The starting design is a nanobody of 121 residues, modelled against a helix-turn-helix transcriptional regulator from Morganella morganii.

The target sequence is: MKLKDSELNARIGNKIKEIRTTLDMTEDQLAWEVGASVKDISQYESGIMPIPVDTFFLISRVLNVSVIELLSDYFSNSGSEHTLTH

The starting nanobody is: EVQLVESGGGLVQPGGSLRLSCAASGRTSSTHQYGWFRQAPGKGRELVASIRVYTGSTYYPDSVEGRFTISRDNAKRMVYLQMNSLRAEDTAVYYCAALVKLPSGGFESYWGQGTQVTVSS

Predicted complex (target, then binder):
């Protein structure tokens, strides 16, 4: 799966923002915890820029959620007919 | 393990200045960045300044940009926050923080006990 898909980036970024704000955590605090710039966090959350893989896993740890949960909105809306057979 | 001890807090009038100091000790060689956070009553903890150890690059949010300056003295293992043009909304407990790179990858944050800054007429 290519992480350069603009829809993928947008859905991951929105999910990060959703979880972060639910935890009452600012972009500055998230940037601090993962050793990233605040500008980069803002760009990741808006979907402008793909998230490096190591940063993605650090974000999941800081937010205390799985990477599967961070990807959940993409898979729900993208719909893979082959993975959801009944 | 990193230990951080803040000092220099106090009561100051609006428009005044204060300089906070943070003494770092212990295993500081793996520290990625130092920062200052603050927490006002009824609010969450907020980053107000950071400095990257390797590059010296600094960051400030808009709320303090142009008024606050973070600096380091490597020889003394000190981190400073110069606060100018202080306002009532700057009233908070200020915490020194260090982000330390772990051997296993990732980071760990270390915090001081905090120092109270009160801006009041």
């Amino acid at each position: 799966m290519k992480l350069k898909d603009s829809e993928l980036n947008a859905r991951i970024g929105n999910k990060i923002k959703e979880i972060r704000t639910t935890l009452d955590m600012t972009e500055d605090q998230l940037a601090w915890e993962v050793g990233a710039s605040v500008k980069d966090i803002s760009q990741y959350e808006s979907g402008i820029m793909p998230i490096p893989v190591d940063t993605f896993f650090l974000i999941s740890r800081v937010l205390n959620v799985s990477v599967i949960e961070l990807l959940s909105d993409y898979f729900s809306n993208s719909g893979s007919e082959h993975t959801l057979t009944h | 393990e990193v230990q951080l001890v803040e000092s220099g807090g106090g009561l100051v009038q609006p428009g005044g200045s204060l300089r906070l100091s943070c003494a770092a000790s212990g295993r500081t060689s793996s520290t990625h960045q130092y920062g200052w956070f603050r927490q006002a009553p009824g609010k969450g903890r907020e980053l107000v300044a950071s400095i990257r150890v390797y590059t010296g690059s600094t960051y400030y949010p808009d709320s303090v940009e142009g008024r606050f300056t973070i600096s380091r003295d490597n020889a003394k293992r000190m981190v400073y926050l110069q606060m100018n043009s202080l306002r009532a909304e700057d009233t908070a407990v200020y915490y020194c923080a260090a982000l330390v790179k772990l051997p296993s990858g990732g980071f760990e944050s270390y915090w001081g006990q905090g120092t109270q800054v009160t801006v009041s007429s």

Residues are numbered sequentially along each chain, without an antibody numbering scheme. Every structure and outcome here is computed, and none is measured.

The nanobody sits against the target's W32, contacting it with Q33 of CDR1, framework F37, S50 of CDR2, and A97 and L99 of CDR3. Also in CDR3, S109 hydrogen-bonds to the target's W32 and E33, while F107 lies against its V34 and G35. In CDR2, R52 bonds to the backbone of that glycine, and Y59 meets the target's D28 and V38. Framework L47 rests on D28, and R45 makes a backbone hydrogen bond to the target's Q29. This design is the first baseline, and all mutations are in the nanobody.

What happens with Y34K, which puts lysine in place of a CDR1 tyrosine that only grazes the target's W32? Predicted affinity is essentially unchanged, and the baseline stays. The lysine is just as marginal a contact, suggesting that the interface makes little use of this side chain.

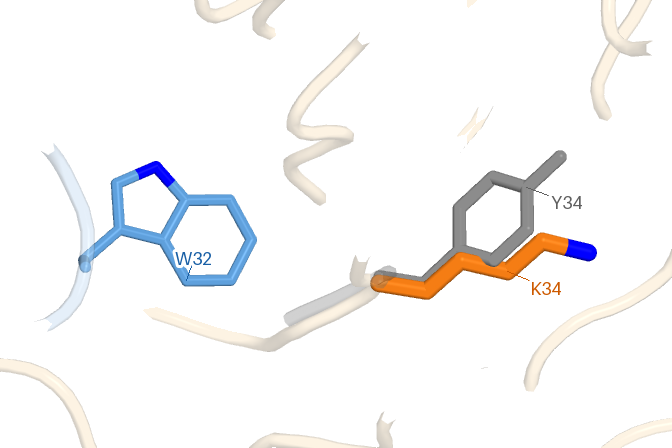
Y34K beside the target's W32, with the old side chain in gray, the new one in orange and target residues in blue. These views use one predicted model apiece and draw its polar contacts as dashes; the text counts only contacts that most of the models share.

How does S109V fare, given that this CDR3 serine hydrogen-bonds to the target's W32 and E33? The candidate comes out far behind in the prediction, with no reliable placement on the target. Valine has no hydroxyl, so the likely cost is the lost hydrogen bonding.

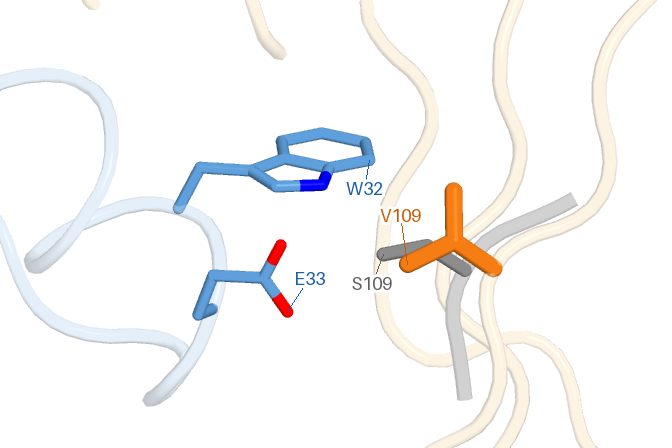
S109V with the target's W32 and E33.

What about A97I with A98E in CDR3, where the first alanine rests against the target's W32 and the second hardly reaches it? The pair is predicted to bind more weakly. I97 still contacts W32 and E98 remains peripheral, but the nanobody's S109 loses its bond to the target's E33. Added bulk or added negative charge could be responsible, and this candidate cannot separate them.

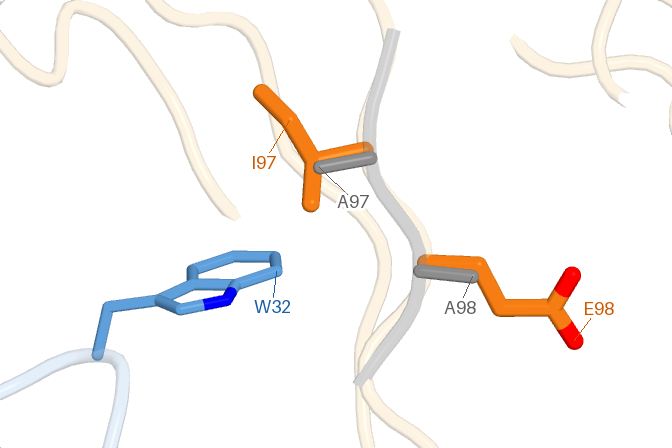
A97I and A98E near the target's W32.

What does G35Y do, placing an aromatic ring at a CDR1 glycine that just brushes the target's W32? Predicted affinity decreases sharply, and no dependable binding arrangement emerges. The glycine may be leaving room that the tryptophan needs.

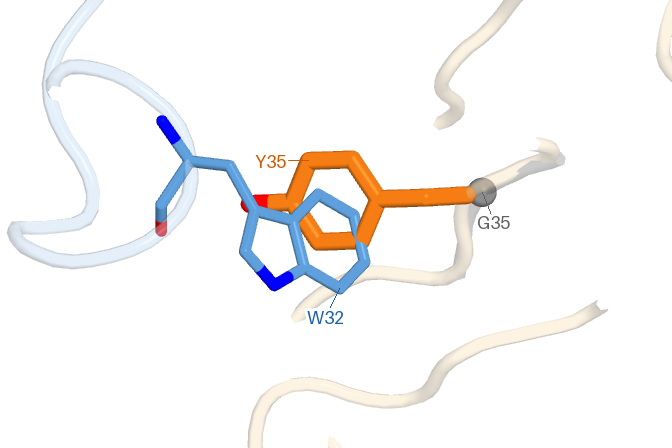
G35Y laid onto the baseline's pose, with the target's W32.

And Y54S, which shrinks a CDR2 tyrosine that has no consistent contact with the target? It comes out ahead in the prediction and becomes the baseline. The serine makes no consistent contact either. Elsewhere, the nanobody's H32 now lies against the target's G35 and bonds to its backbone, while S109 loses its bond to the target's E33. The benefit seems indirect, perhaps because removing the ring lets the neighbouring loops settle differently.

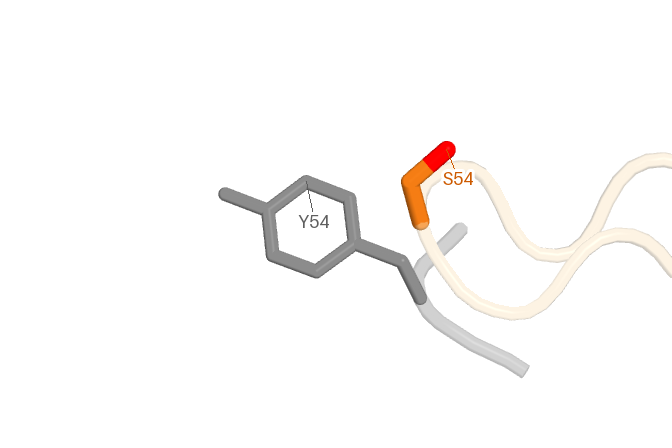
Y54S, with no target residue close enough to be drawn.

What follows from L99E, which trades a CDR3 leucine lying against the target's W32 for glutamate? The candidate is predicted to bind far more weakly and has no convincing pose. Leucine offers the tryptophan a nonpolar surface, whereas glutamate would probably have to shed water from its charge, close to the target's own acidic E33.

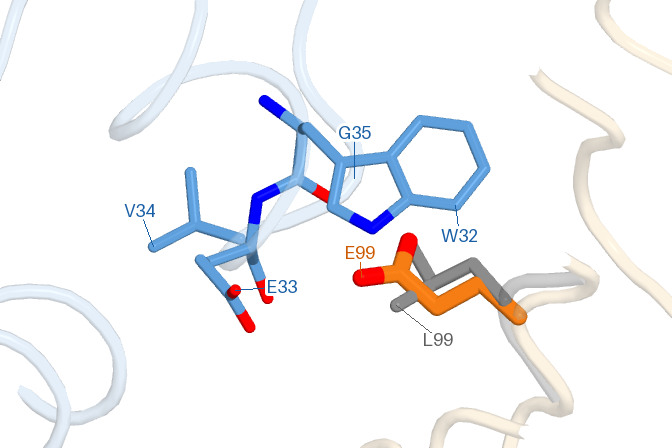
L99E laid onto the baseline's pose, with the target's W32, E33, V34 and G35.

What if G35Y is combined with A98Y, putting tyrosines at a CDR1 and a CDR3 position that each skim the target's W32? The pair falls far behind in the prediction, without a trustworthy pose. G35Y alone did the same on the earlier baseline, so we learn little about A98Y except that it offers no rescue.

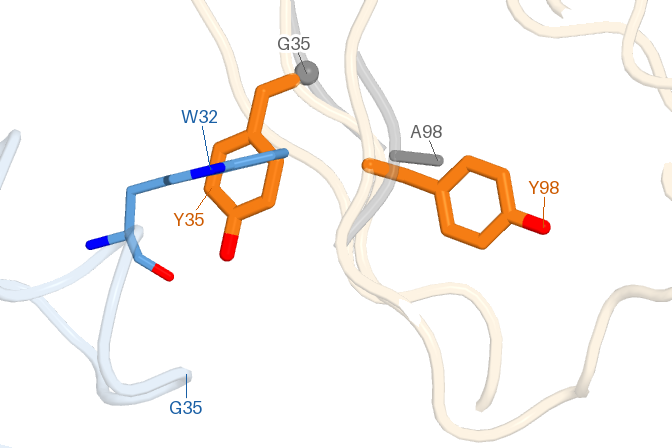
G35Y and A98Y laid onto the baseline's pose, with the target's W32 and G35.

How does R52F turn out, when this CDR2 arginine hydrogen-bonds to the backbone of the target's G35? Predicted affinity increases, and R52F joins Y54S in the baseline. The phenylalanine rests against the target's S37, while the arginine's bond is gone, as is one that the nanobody's Q33 had been making to the backbone of W32. A flat, nonpolar ring may suit this loop of small residues better than a flexible, charged chain does.

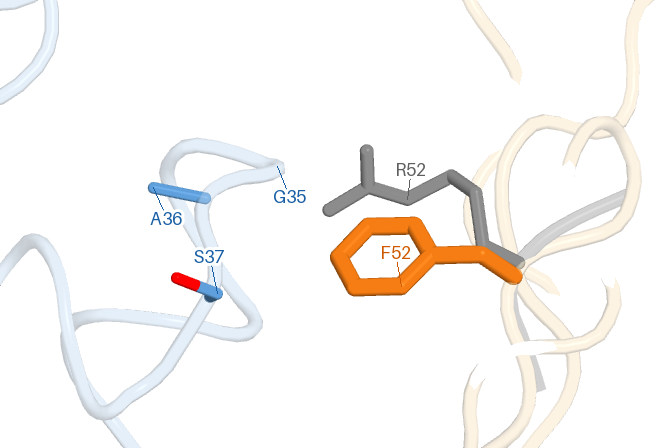
R52F beside the target's G35, A36 and S37.

What about G35L, an aliphatic replacement for the CDR1 glycine at the edge of the target's W32? This candidate is predicted to bind much more weakly, and it cannot be placed with confidence. Leucine is smaller than tyrosine and wholly nonpolar, so the shared problem is probably lack of space, or a backbone shape that needs glycine.

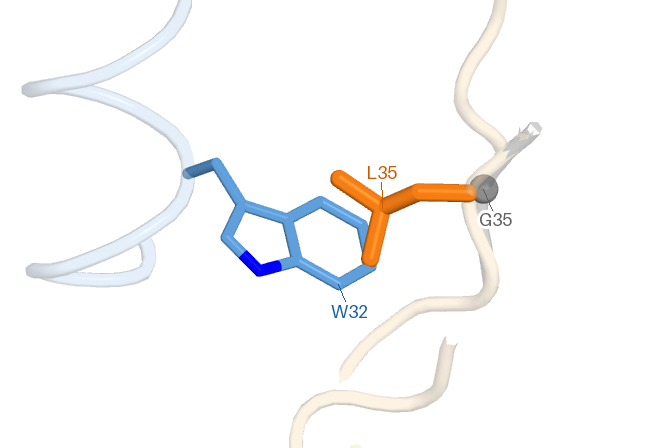
G35L laid onto the baseline's pose, with the target's W32.

Where does Y59G lead, removing a CDR2 side chain that hydrogen-bonds to the target's D28 and lies against both D28 and V38? It comes out behind in the prediction. Glycine keeps no regular contact, and the nanobody's S50 slips off the target's W32, although F52 gains contact with the target's G35. That gain apparently cannot replace the tyrosine's ring and hydroxyl.

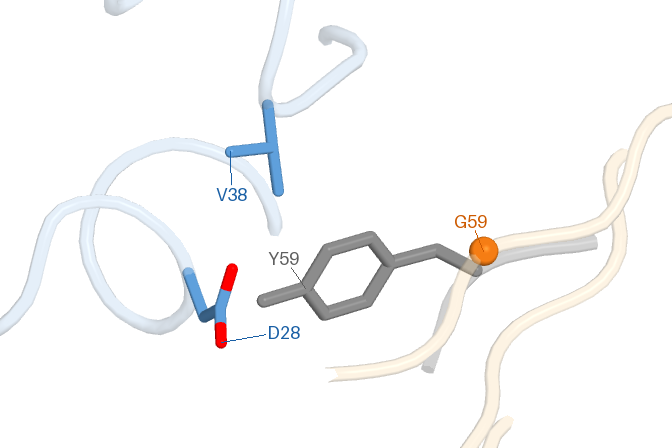
Y59G with the target's D28 and V38.

How does F52I compare, exchanging the CDR2 ring that rests on the target's S37 for a branched chain? Predicted affinity decreases. Isoleucine makes no lasting contact with the target, which suggests that being hydrophobic is not enough here and that the ring's reach and shape matter.

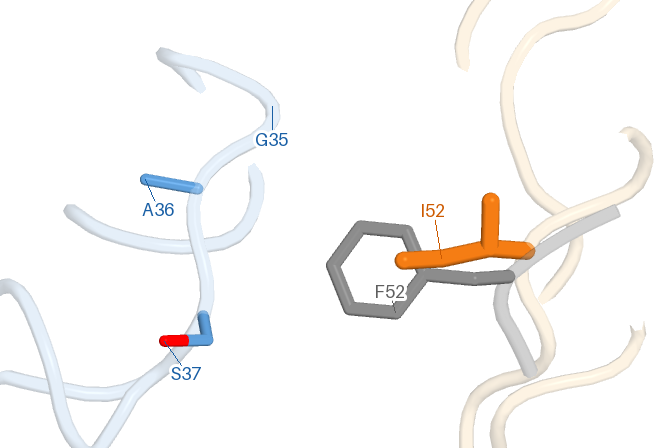
F52I beside the target's G35, A36 and S37.

What comes of Q33I with L99M, changing a CDR1 and a CDR3 residue that both press against the target's W32? The candidate lands far behind in the prediction and yields no reliable pose. Both replacements are nonpolar, so the surface around the tryptophan may demand a particular fit. Neither mutation is tested alone, and we cannot assign the loss to one.

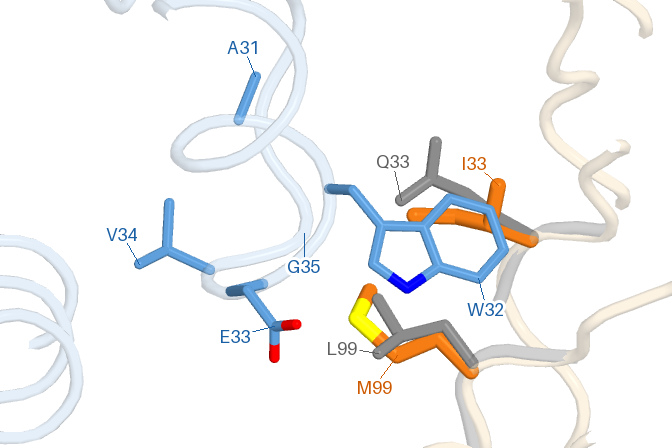
Q33I and L99M laid onto the baseline's pose, with the target's A31, W32, E33, V34 and G35.

And F52Y, which adds a hydroxyl to the CDR2 ring lying on the target's S37? It is predicted to bind far more weakly. The tyrosine hydrogen-bonds to the backbone of the target's A36 and S37, so the contacts do not readily explain the drop. Accommodating the hydroxyl may cost the ring its favorable position, and new hydrogen bonds evidently do not guarantee a better prediction.

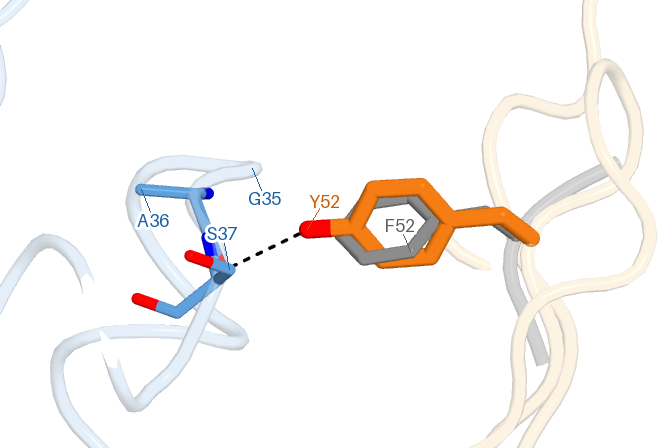
F52Y beside the target's G35, A36 and S37.

What does G106M bring, at a CDR3 glycine that scarcely reaches the target's L58? It comes out about level in the prediction, and the baseline is kept. Methionine does settle against the target's L58 and R61. That contact may be offset by the cost of ordering a flexible side chain or losing glycine's backbone freedom.

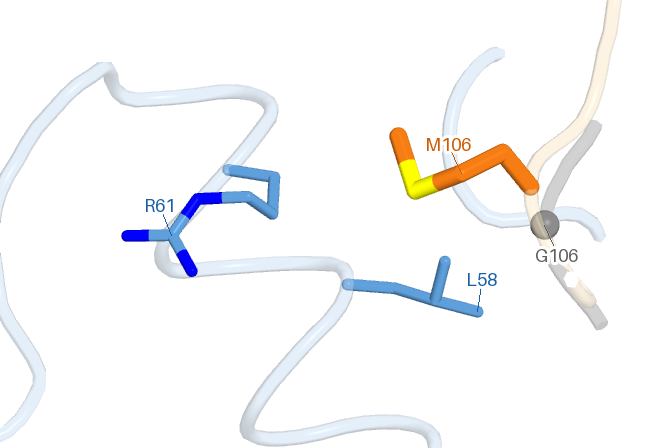
G106M with the target's L58 and R61.

What happens with G35R, which sets a long, positive side chain at the CDR1 glycine bordering the target's W32? Predicted affinity decreases steeply, with no credible pose. Aromatic, aliphatic and charged replacements have now behaved alike, pointing to a need for glycine's small size or flexibility.

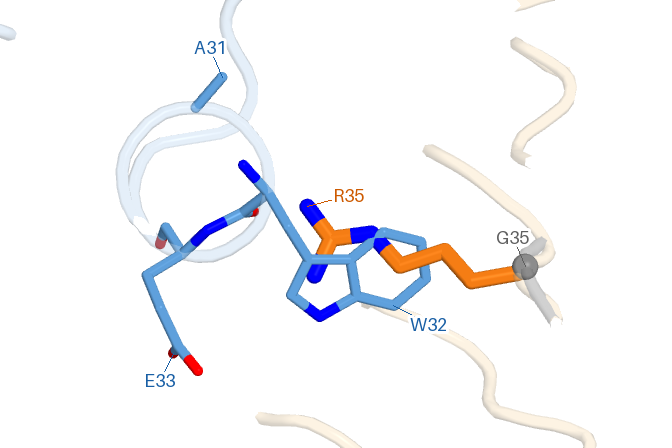
G35R laid onto the baseline's pose, with the target's A31, W32 and E33.

How does Y59N do, offering a short amide in place of the CDR2 tyrosine that bonds to the target's D28 and covers D28 and V38? The candidate is predicted to bind more weakly. Asparagine touches the target's S37 instead. It can form hydrogen bonds, but probably lacks the reach and broad surface to engage D28 and V38.

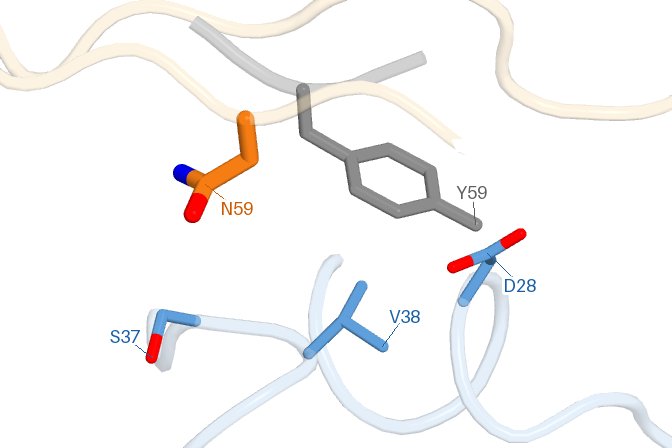
Y59N with the target's D28, S37 and V38.

What about Q33T with S109T, where the CDR1 glutamine lies against the target's W32 and the CDR3 serine hydrogen-bonds to it? The pair comes out ahead in the prediction and becomes the baseline. T33 maintains contact with W32, and T109 keeps the hydrogen bond while also packing against the tryptophan. The nanobody's H32 loses its bond to the backbone of the target's G35. Threonine at 109 resembles valine in shape but retains a hydroxyl, which fits the earlier reading of S109V, though neither mutation here can be credited alone.

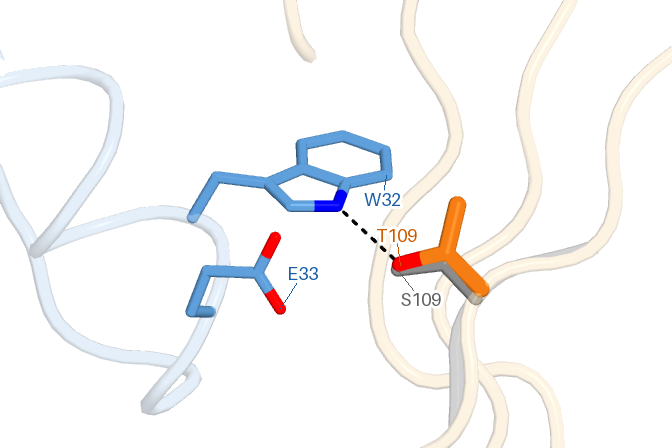
S109T with the target's W32 and E33.

The best design overall carries Q33T, R52F, Y54S and S109T. It comes out far ahead of the start in the prediction, and its interface is modelled with confidence.

Its sequence is: EVQLVESGGGLVQPGGSLRLSCAASGRTSSTHTYGWFRQAPGKGRELVASIFVSTGSTYYPDSVEGRFTISRDNAKRMVYLQMNSLRAEDTAVYYCAALVKLPSGGFETYWGQGTQVTVSS

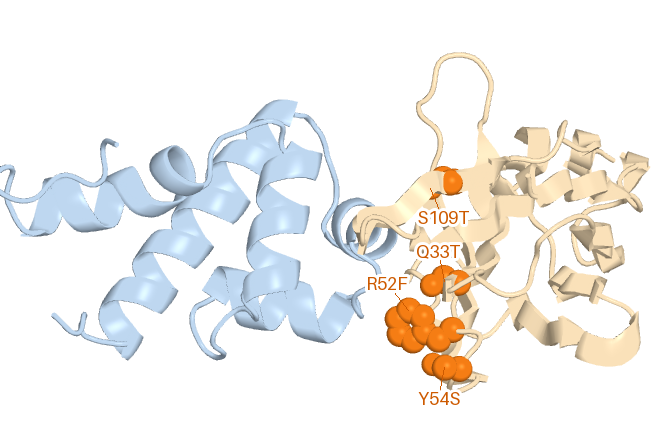
The whole final complex, with the target in pale blue, the nanobody in pale orange and the side chains that differ from the start as orange spheres.

Above all, the predictions favor a close fit around the target's W32, supplied by the nanobody's T33, F37, S50, A97, L99 and T109. They favor a small hydroxyl-bearing residue at 109, leucine at 99 and glycine at 35. For the target's loop from G35 to S37, they prefer phenylalanine at nanobody position 52, with H32 and F107 also resting on the loop, and serine over tyrosine at nearby 54. For the target's D28 and V38, they favor tyrosine at 59, whose ring packs while its hydroxyl can bond, with framework L47 and R45 keeping their contacts to D28 and Q29.

The nanobody changes to avoid, by these predictions, are bulk at 35, negative charge at 99, loss of the hydroxyl at 109, isoleucine or tyrosine at 52, and a short residue at 59, along with the pairs A97I with A98E and Q33I with L99M. Positions 34 and 106 tolerate the replacements tried, but offer no predicted gain.